A nanobody against a Burkholderiaceae PAAR repeat-containing protein

The starting design was a nanobody (VHH) that sat against a mostly loop-built surface of its target, a PAAR repeat-containing protein from Burkholderiaceae. Every structure and binding outcome here was computed, and none was measured.

Target sequence: MKEREIIYWVATVGSTTERGGRISKVSRGAEFDGFKAALVGDTVTCDDGTEAIILDGSGFAAMWADKPFALVGSRLSNGDRIATTPQTAFGIPVKEGVTIPGLFEPGYVAPRASDAGSDHV

Starting nanobody: QVQLQESGGGLVQAGGSLRLSCAASGRTDSIYVMGWFRQAPGKEREFVAAVHVVYGSSYNADSVKGRFTISRDNAKNTVSLQMNSLKPEDTAVYYCAARRSGSFDEESFDYWGQGTQVTVSS

Modelled complex:
Amino acid sequence: MKEREIIYWVATVGSTTERGGRISKVSRGAEFDGFKAALVGDTVTCDDGTEAIILDGSGFAAMWADKPFALVGSRLSNGDRIATTPQTAFGIPVKEGVTIPGLFEPGYVAPRASDAGSDHV
Amino acid sequence: QVQLQESGGGLVQAGGSLRLSCAASGRTDSIYVMGWFRQAPGKEREFVAAVHVVYGSSYNADSVKGRFTISRDNAKNTVSLQMNSLKPEDTAVYYCAARRSGSFDEESFDYWGQGTQVTVSS
Repeated sequence: MKEREIIYWVATVGSTTERGGRISKVSRGAEFDGFKAALVGDTVTCDDGTEAIILDGSGFAAMWADKPFALVGSRLSNGDRIATTPQTAFGIPVKEGVTIPGLFEPGYVAPRASDAGSDHV
Repeated sequence: QVQLQESGGGLVQAGGSLRLSCAASGRTDSIYVMGWFRQAPGKEREFVAAVHVVYGSSYNADSVKGRFTISRDNAKNTVSLQMNSLKPEDTAVYYCAARRSGSFDEESFDYWGQGTQVTVSS
């Protein structure tokens, strides 16, 4: 029996939203060759001047400066949701039955690296 | 703490291939991200590729997309970089890097190897 897998693609400048917006700016982002990825906690600005905060994303599966990436499907503070992304170079593979800490979880904070390195963990 | 050992560098003709390997040793049980960076003479160190060793998310720099593939070994804490269709501009010292968190940004990597030279002749 073949395991099923869903890929959640990283949202970037150029991503569209369910309410018809298109992201033109992110307040911080992560610079990748060829795109600027959005992060959870960023303020995004759409073409029409609408601003919102990205509420959830990739959790522990992928982070930049300890912030998860925004994904297709991520919620925005104004009730909108990321609908598309212009890139297919970076995605989060999620296998059936596998739980990723913090995936689509607002307010997720990853464990600190120093705590994870303790000899009692 | 954690030691990283690169292997597989060398001299190769343009259009050729090399496979770099990196083995992590020491306290490796909480290493979550491993990757490759490179630095050519007179240039800043640049990202090449990275992979989350538990969840498998990965990406490559645009300059090597379609030519380089990062992979992880089932023995955990070992990653490889398959480099195909090599060009003279790929000439650089290649560094393995690792960290205990899921963060991919280059300023966040905790451990670095000594580097292995890759030279691509025309």

Numbering runs sequentially along each chain, not by an antibody scheme, and residues belong to the nanobody unless assigned to the target.

The nanobody gripped the target loop spanning F60 to D66. Y32 of CDR1 and H52, Y55 and S57 of CDR2 gathered around target F60 and A61, with Y55 also reaching target I100 and P101. Y59 lay against target F32 and F90, and framework D62 met target D33. In CDR3, G102 and F104 made backbone hydrogen bonds with target M63, while the F104 ring nestled among target A62, W64 and F90. S103 hydrogen-bonded to target D66, and D105 to the backbone of target A65. Each mutant was built from, and compared with, the best design so far, the incumbent.

1. Y55Q/D105E was predicted to impair binding severely, so the starting design remained the incumbent. Y55 had covered target F60, A61, I100 and P101, and D105 had rested on target W64 while bonding to target A65. Glutamine lacks a broad aromatic face, and glutamate holds its charge one carbon farther out. Either could have spoiled the fit, but the mutant could not be placed reliably enough to tell.

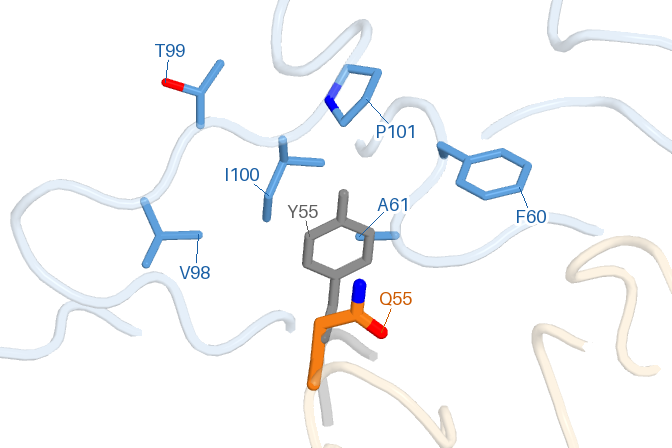
Y55Q laid onto the earlier design's pose, with the old side chain gray, the new one orange and target F60, A61 and V98 to P101 blue. Dashes in these pictures mark polar contacts in a single prediction; a bond that most other predictions lack is treated as absent in the text.

2. S58A/G102S was predicted to improve binding greatly, and both mutations were carried forward. Position 58 only grazed target A89 and F90, before and after. S102 kept the backbone bond to target M63, added packing against target F60 and M63, and hydrogen-bonded to the backbone of target F60. Y55 also reached target V98. A small side chain plausibly filled space that glycine had left empty, although a contribution from S58A could not be excluded.

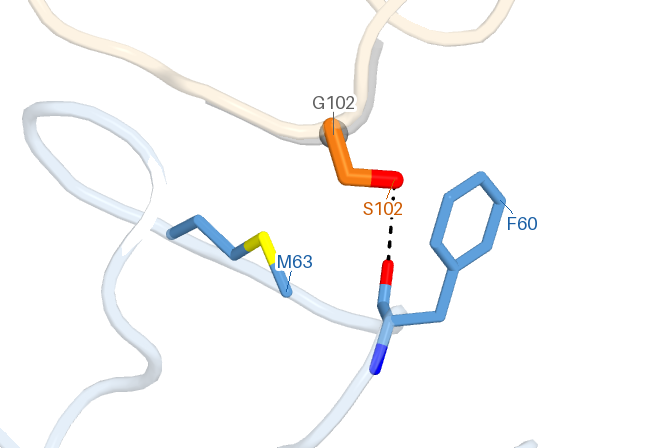
G102S beside target F60 and M63.

3. For R27K/G56A/S57G/Y59W, the prediction was sharply impaired binding, and the incumbent stood. R27 had made no lasting contact and G56 had merely brushed target P93. S57, however, had bonded to the backbone of target A61, and Y59 had leaned on target F32 and F90. With no dependable complex to inspect, loss of the serine hydroxyl and crowding by tryptophan remained only possibilities.

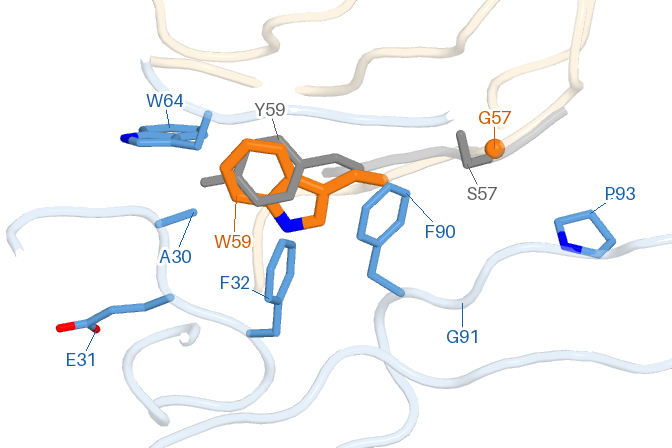
Y59W and S57G with target residues including F32, W64 and F90.

4. S30G/Y32H/H52A/Y55G was predicted to impair binding heavily and was discarded. Although S30 had no stable partner, Y32, H52 and Y55 had together enclosed target F60 and A61. Shrinking them all probably stripped much of the cover from this hydrophobic patch, and no convincing binding mode emerged.

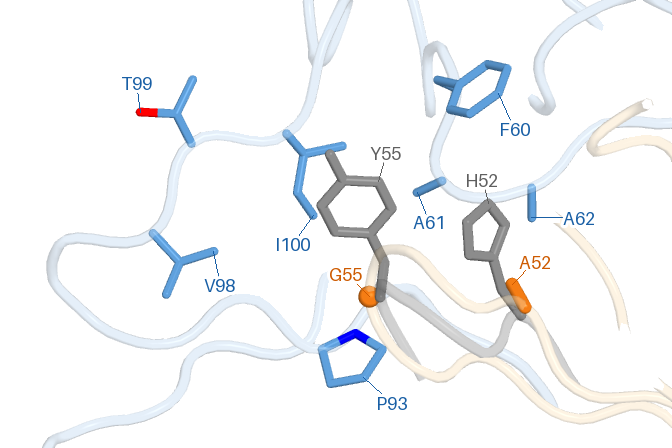
Y55G and H52A near target F60, A61, V98 and I100.

5. Y55V/F104L was set aside with a large predicted impairment of binding. Y55 had spanned target A61, V98, I100 and P101, while F104 had fitted among target A62, W64 and F90. Both replacements were hydrophobic, yet the mutant found no secure position. This suggested that size or ring shape mattered at one or both sites.

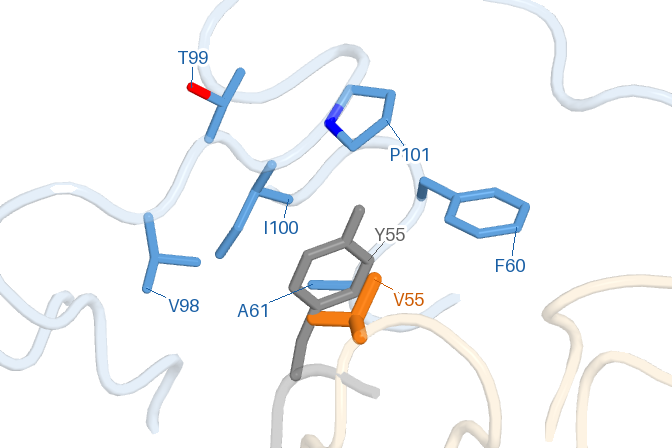
Y55V facing target F60, A61 and V98 to P101.

6. With Y55A/S101F, binding was predicted to be badly impaired, and neither mutation was kept. Alanine was probably too short to bridge target A61 and I100 as tyrosine had, while phenylalanine added bulk where S101 had skimmed target D66 and A113. The mutant's placement was too uncertain to separate these effects.

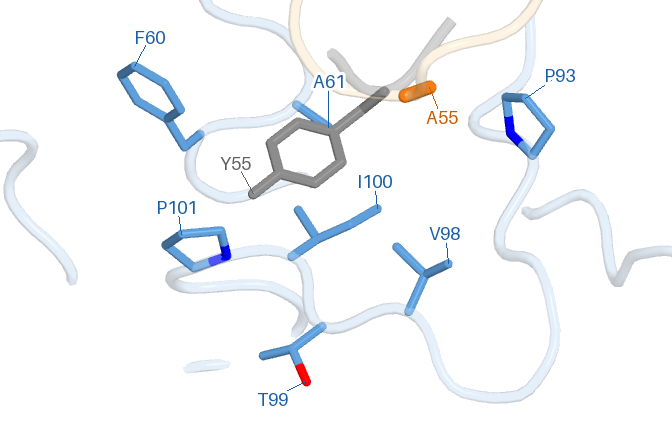
Y55A with target residues including F60, A61, I100 and P101.

7. Y32L/S57E/S103Y/D105Y was predicted to impair binding strongly, leaving the incumbent in place. Y32 had touched target F60, and the short polar side chains at 57, 103 and 105 had bonded to the backbone of target A61, D66 and A65, respectively. Such bonds demand close approach, which larger side chains may have prevented, though no trustworthy pose was available to check.

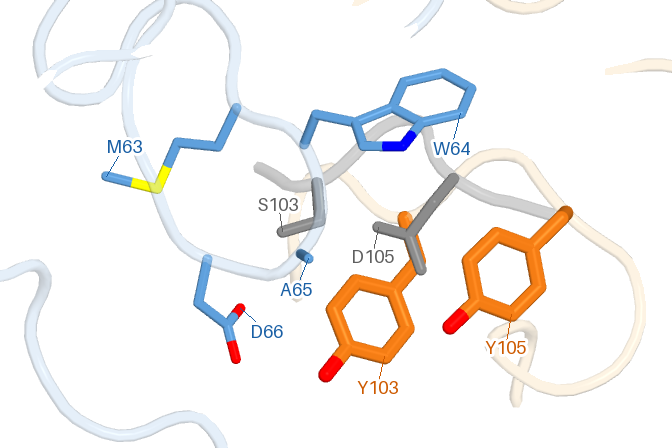
S103Y and D105Y laid onto the earlier design's pose, beside target M63 to D66.

8. H52L/F104V brought a steep predicted impairment of binding and was dropped. Leucine's side chain could not reproduce the hydrogen bond from H52 to the backbone of target F60, and valine offered less surface than F104 to target A62, W64 and F90. The mutant had no well-defined pose, perhaps because CDR2 and CDR3 loosened together.

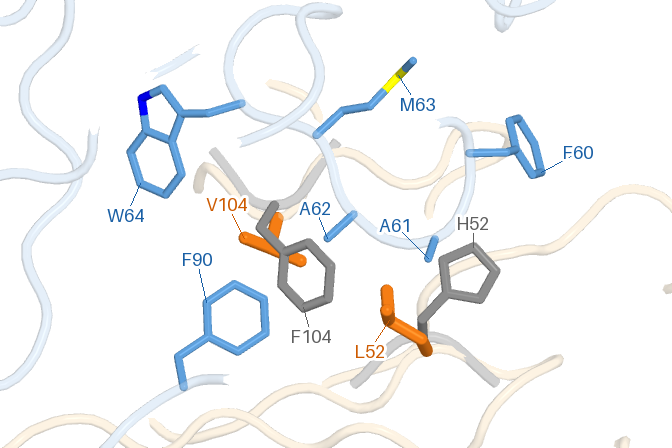
F104V and H52L along target F60 to W64, with target F90.

9. Y55S/G56P/Y59F/S102G was predicted to impair binding by a wide margin, and the incumbent stayed. The mutations removed the Y55 ring and the S102 side chain from the target loop, constrained a flexible glycine position, and took the hydroxyl off the ring beside target F32. Any of these could have contributed, and the new contacts could not be established.

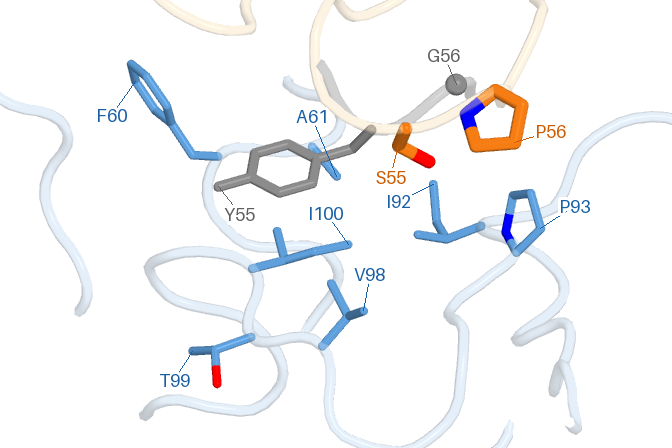
Y55S and G56P near target A61, I92, P93 and I100.

10. S102A/D110H left predicted binding essentially unchanged, so the incumbent was retained. A102 lost the hydrogen bond to target F60 but kept the backbone bond to target M63 and the packing against both. Position 110 made no consistent contact in either form, while S57 and F104 lost their packing against target F90. The result suggested that modest bulk at 102 mattered more than the hydroxyl.

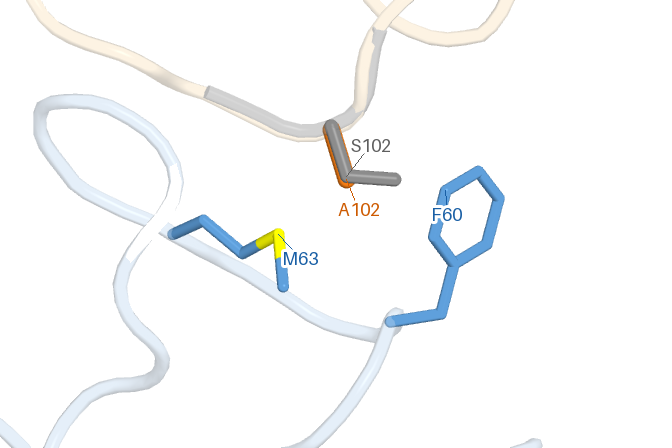
S102A beside target F60 and M63.

11. S57P/R99S/R100G/S101T was predicted to improve binding and became the incumbent. P57 gave up serine's hydrogen bond but pressed against target A61, F90, I92 and P93, a nonpolar patch suited to a proline ring. Position 99 still lacked a stable contact, G100 lost arginine's contact with target G117, and T101 only brushed target D66. Proline's packing was the most visible explanation, but its effect was not isolated from the CDR3 mutations.

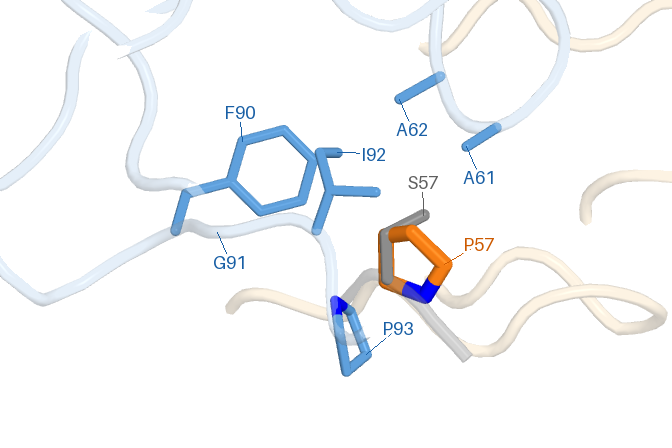
S57P with target A61, A62 and F90 to P93.

12. Y55P/T101V was predicted to impair binding greatly and was not adopted. Where Y55 had covered target F60, A61, I100 and P101, proline scarcely reached target P93. V101 met target R112, but the nanobody shifted: P57 left target I92, S103 left target M63, and D62 lost its bond to the backbone of target G34. Losing the ring may thus have unsettled distant contacts.

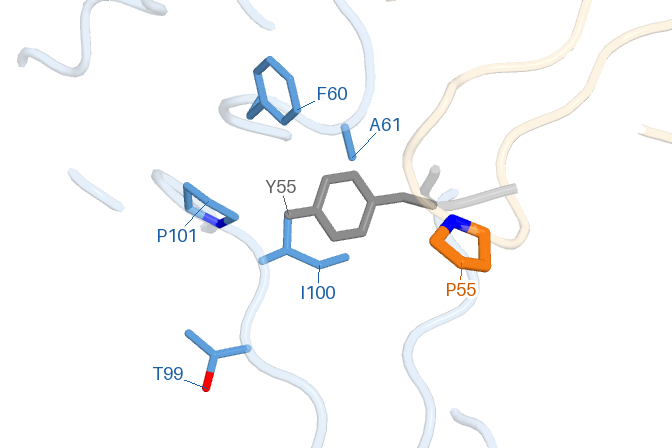
Y55P near target F60, A61, T99, I100 and P101.

13. For S102I/F104Y, predicted binding was severely impaired, and the incumbent held. Both positions kept their packing partners and backbone bonds to target M63, although I102 lost the hydrogen bond to target F60. Between them, S103 exchanged its contacts with target M63 and D66 for target A65, while Y59 gained a bond to the backbone of target E31. Since alanine had been tolerated at 102, branched bulk there or the added hydroxyl at 104 seemed likelier causes than the missing serine bond.

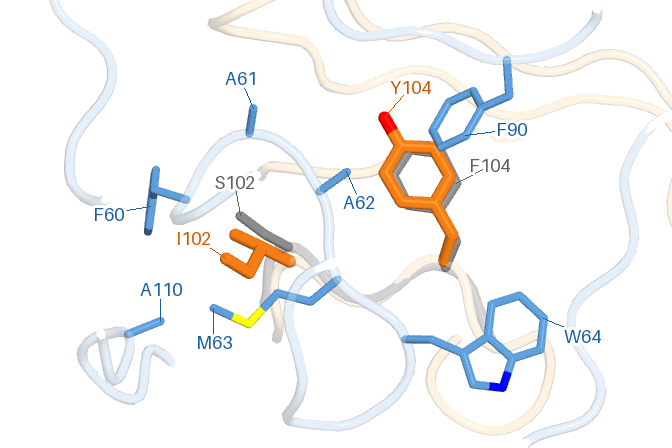
F104Y and S102I with target F60 to W64, F90 and A110.

14. H52N/A58T/S102N/S108N was rejected, as it was predicted to impair binding sharply. N52 bonded to the backbone of target A61 instead of target F60 and lost histidine's packing. N102 preserved serine's contacts, and T58 and N108 hardly met the target. Elsewhere, P57 left target P93 and S103 lost its bond to the backbone of target D66. These losses may have outweighed Y59 reaching target W64, K65 packing against target D33, and D62 escaping that residue's like charge.

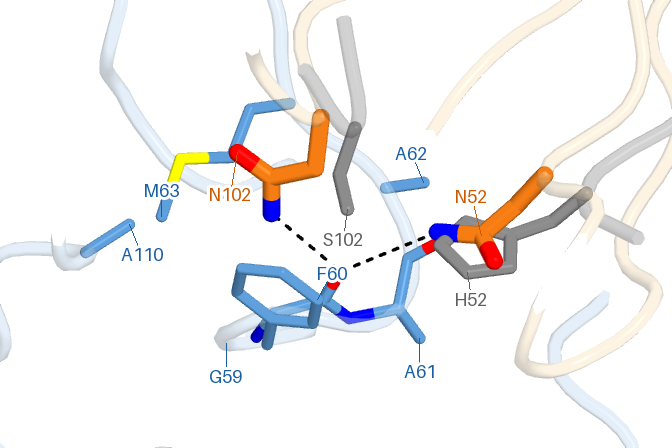
S102N and H52N beside target G59 to M63 and A110.

15. H52Y/D105F was predicted to impair binding heavily, and the incumbent was unchanged. H52 and D105 had bonded to the backbone of target F60 and A65, near opposite ends of the loop. Larger aromatic side chains may have fitted poorly so close to that backbone, but the mutant yielded no credible arrangement to confirm it.

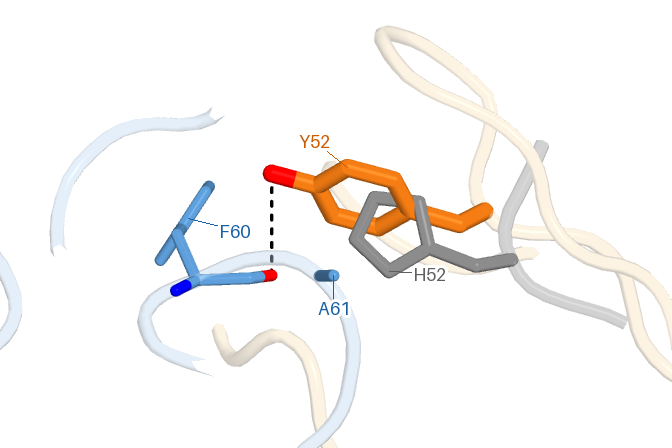
H52Y beside target F60 and A61.

The best design overall was mutant 11, which carried S57P/S58A/R99S/R100G/S101T/G102S relative to the start. Together, these were predicted to improve binding greatly, and the interface was modelled with confidence.

Final nanobody: QVQLQESGGGLVQAGGSLRLSCAASGRTDSIYVMGWFRQAPGKEREFVAAVHVVYGPAYNADSVKGRFTISRDNAKNTVSLQMNSLKPEDTAVYYCAASGTSSFDEESFDYWGQGTQVTVSS

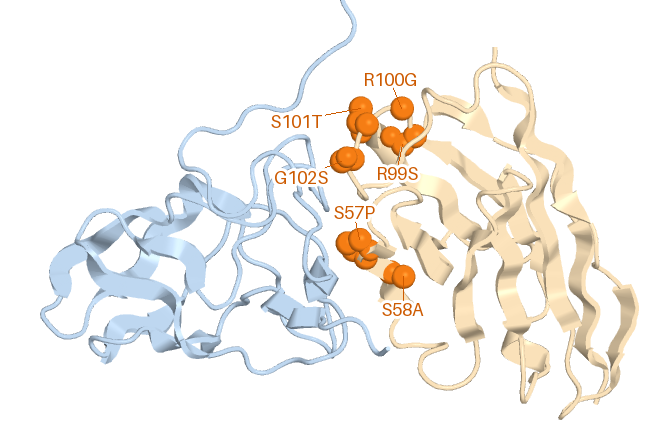
The whole final complex, with the target pale blue, the nanobody pale orange and side chains that differ from the start as orange spheres.

The predictions favored a binder that hydrogen-bonded along the backbone of target F60 to D66 while covering the hydrophobic side chains nearby. That meant tyrosine at 55 across target F60, A61, I100 and P101, phenylalanine at 104 among target A62, W64 and F90, and histidine at 52 for both bonding and packing. Position 102 suited a small serine or alanine, and proline at 57 fitted the patch around target I92. The favored design also kept aromatic Y32 and Y59, short polar S103 and D105, and a salt bridge from framework K65 to target D33.

The predictions disfavored every mutant that replaced H52, Y55 or F104, as well as those that put larger side chains at 102, 103 or 105. Because mutations always came in combination, these preferences were inferred from recurring patterns, and none was established for a single residue alone.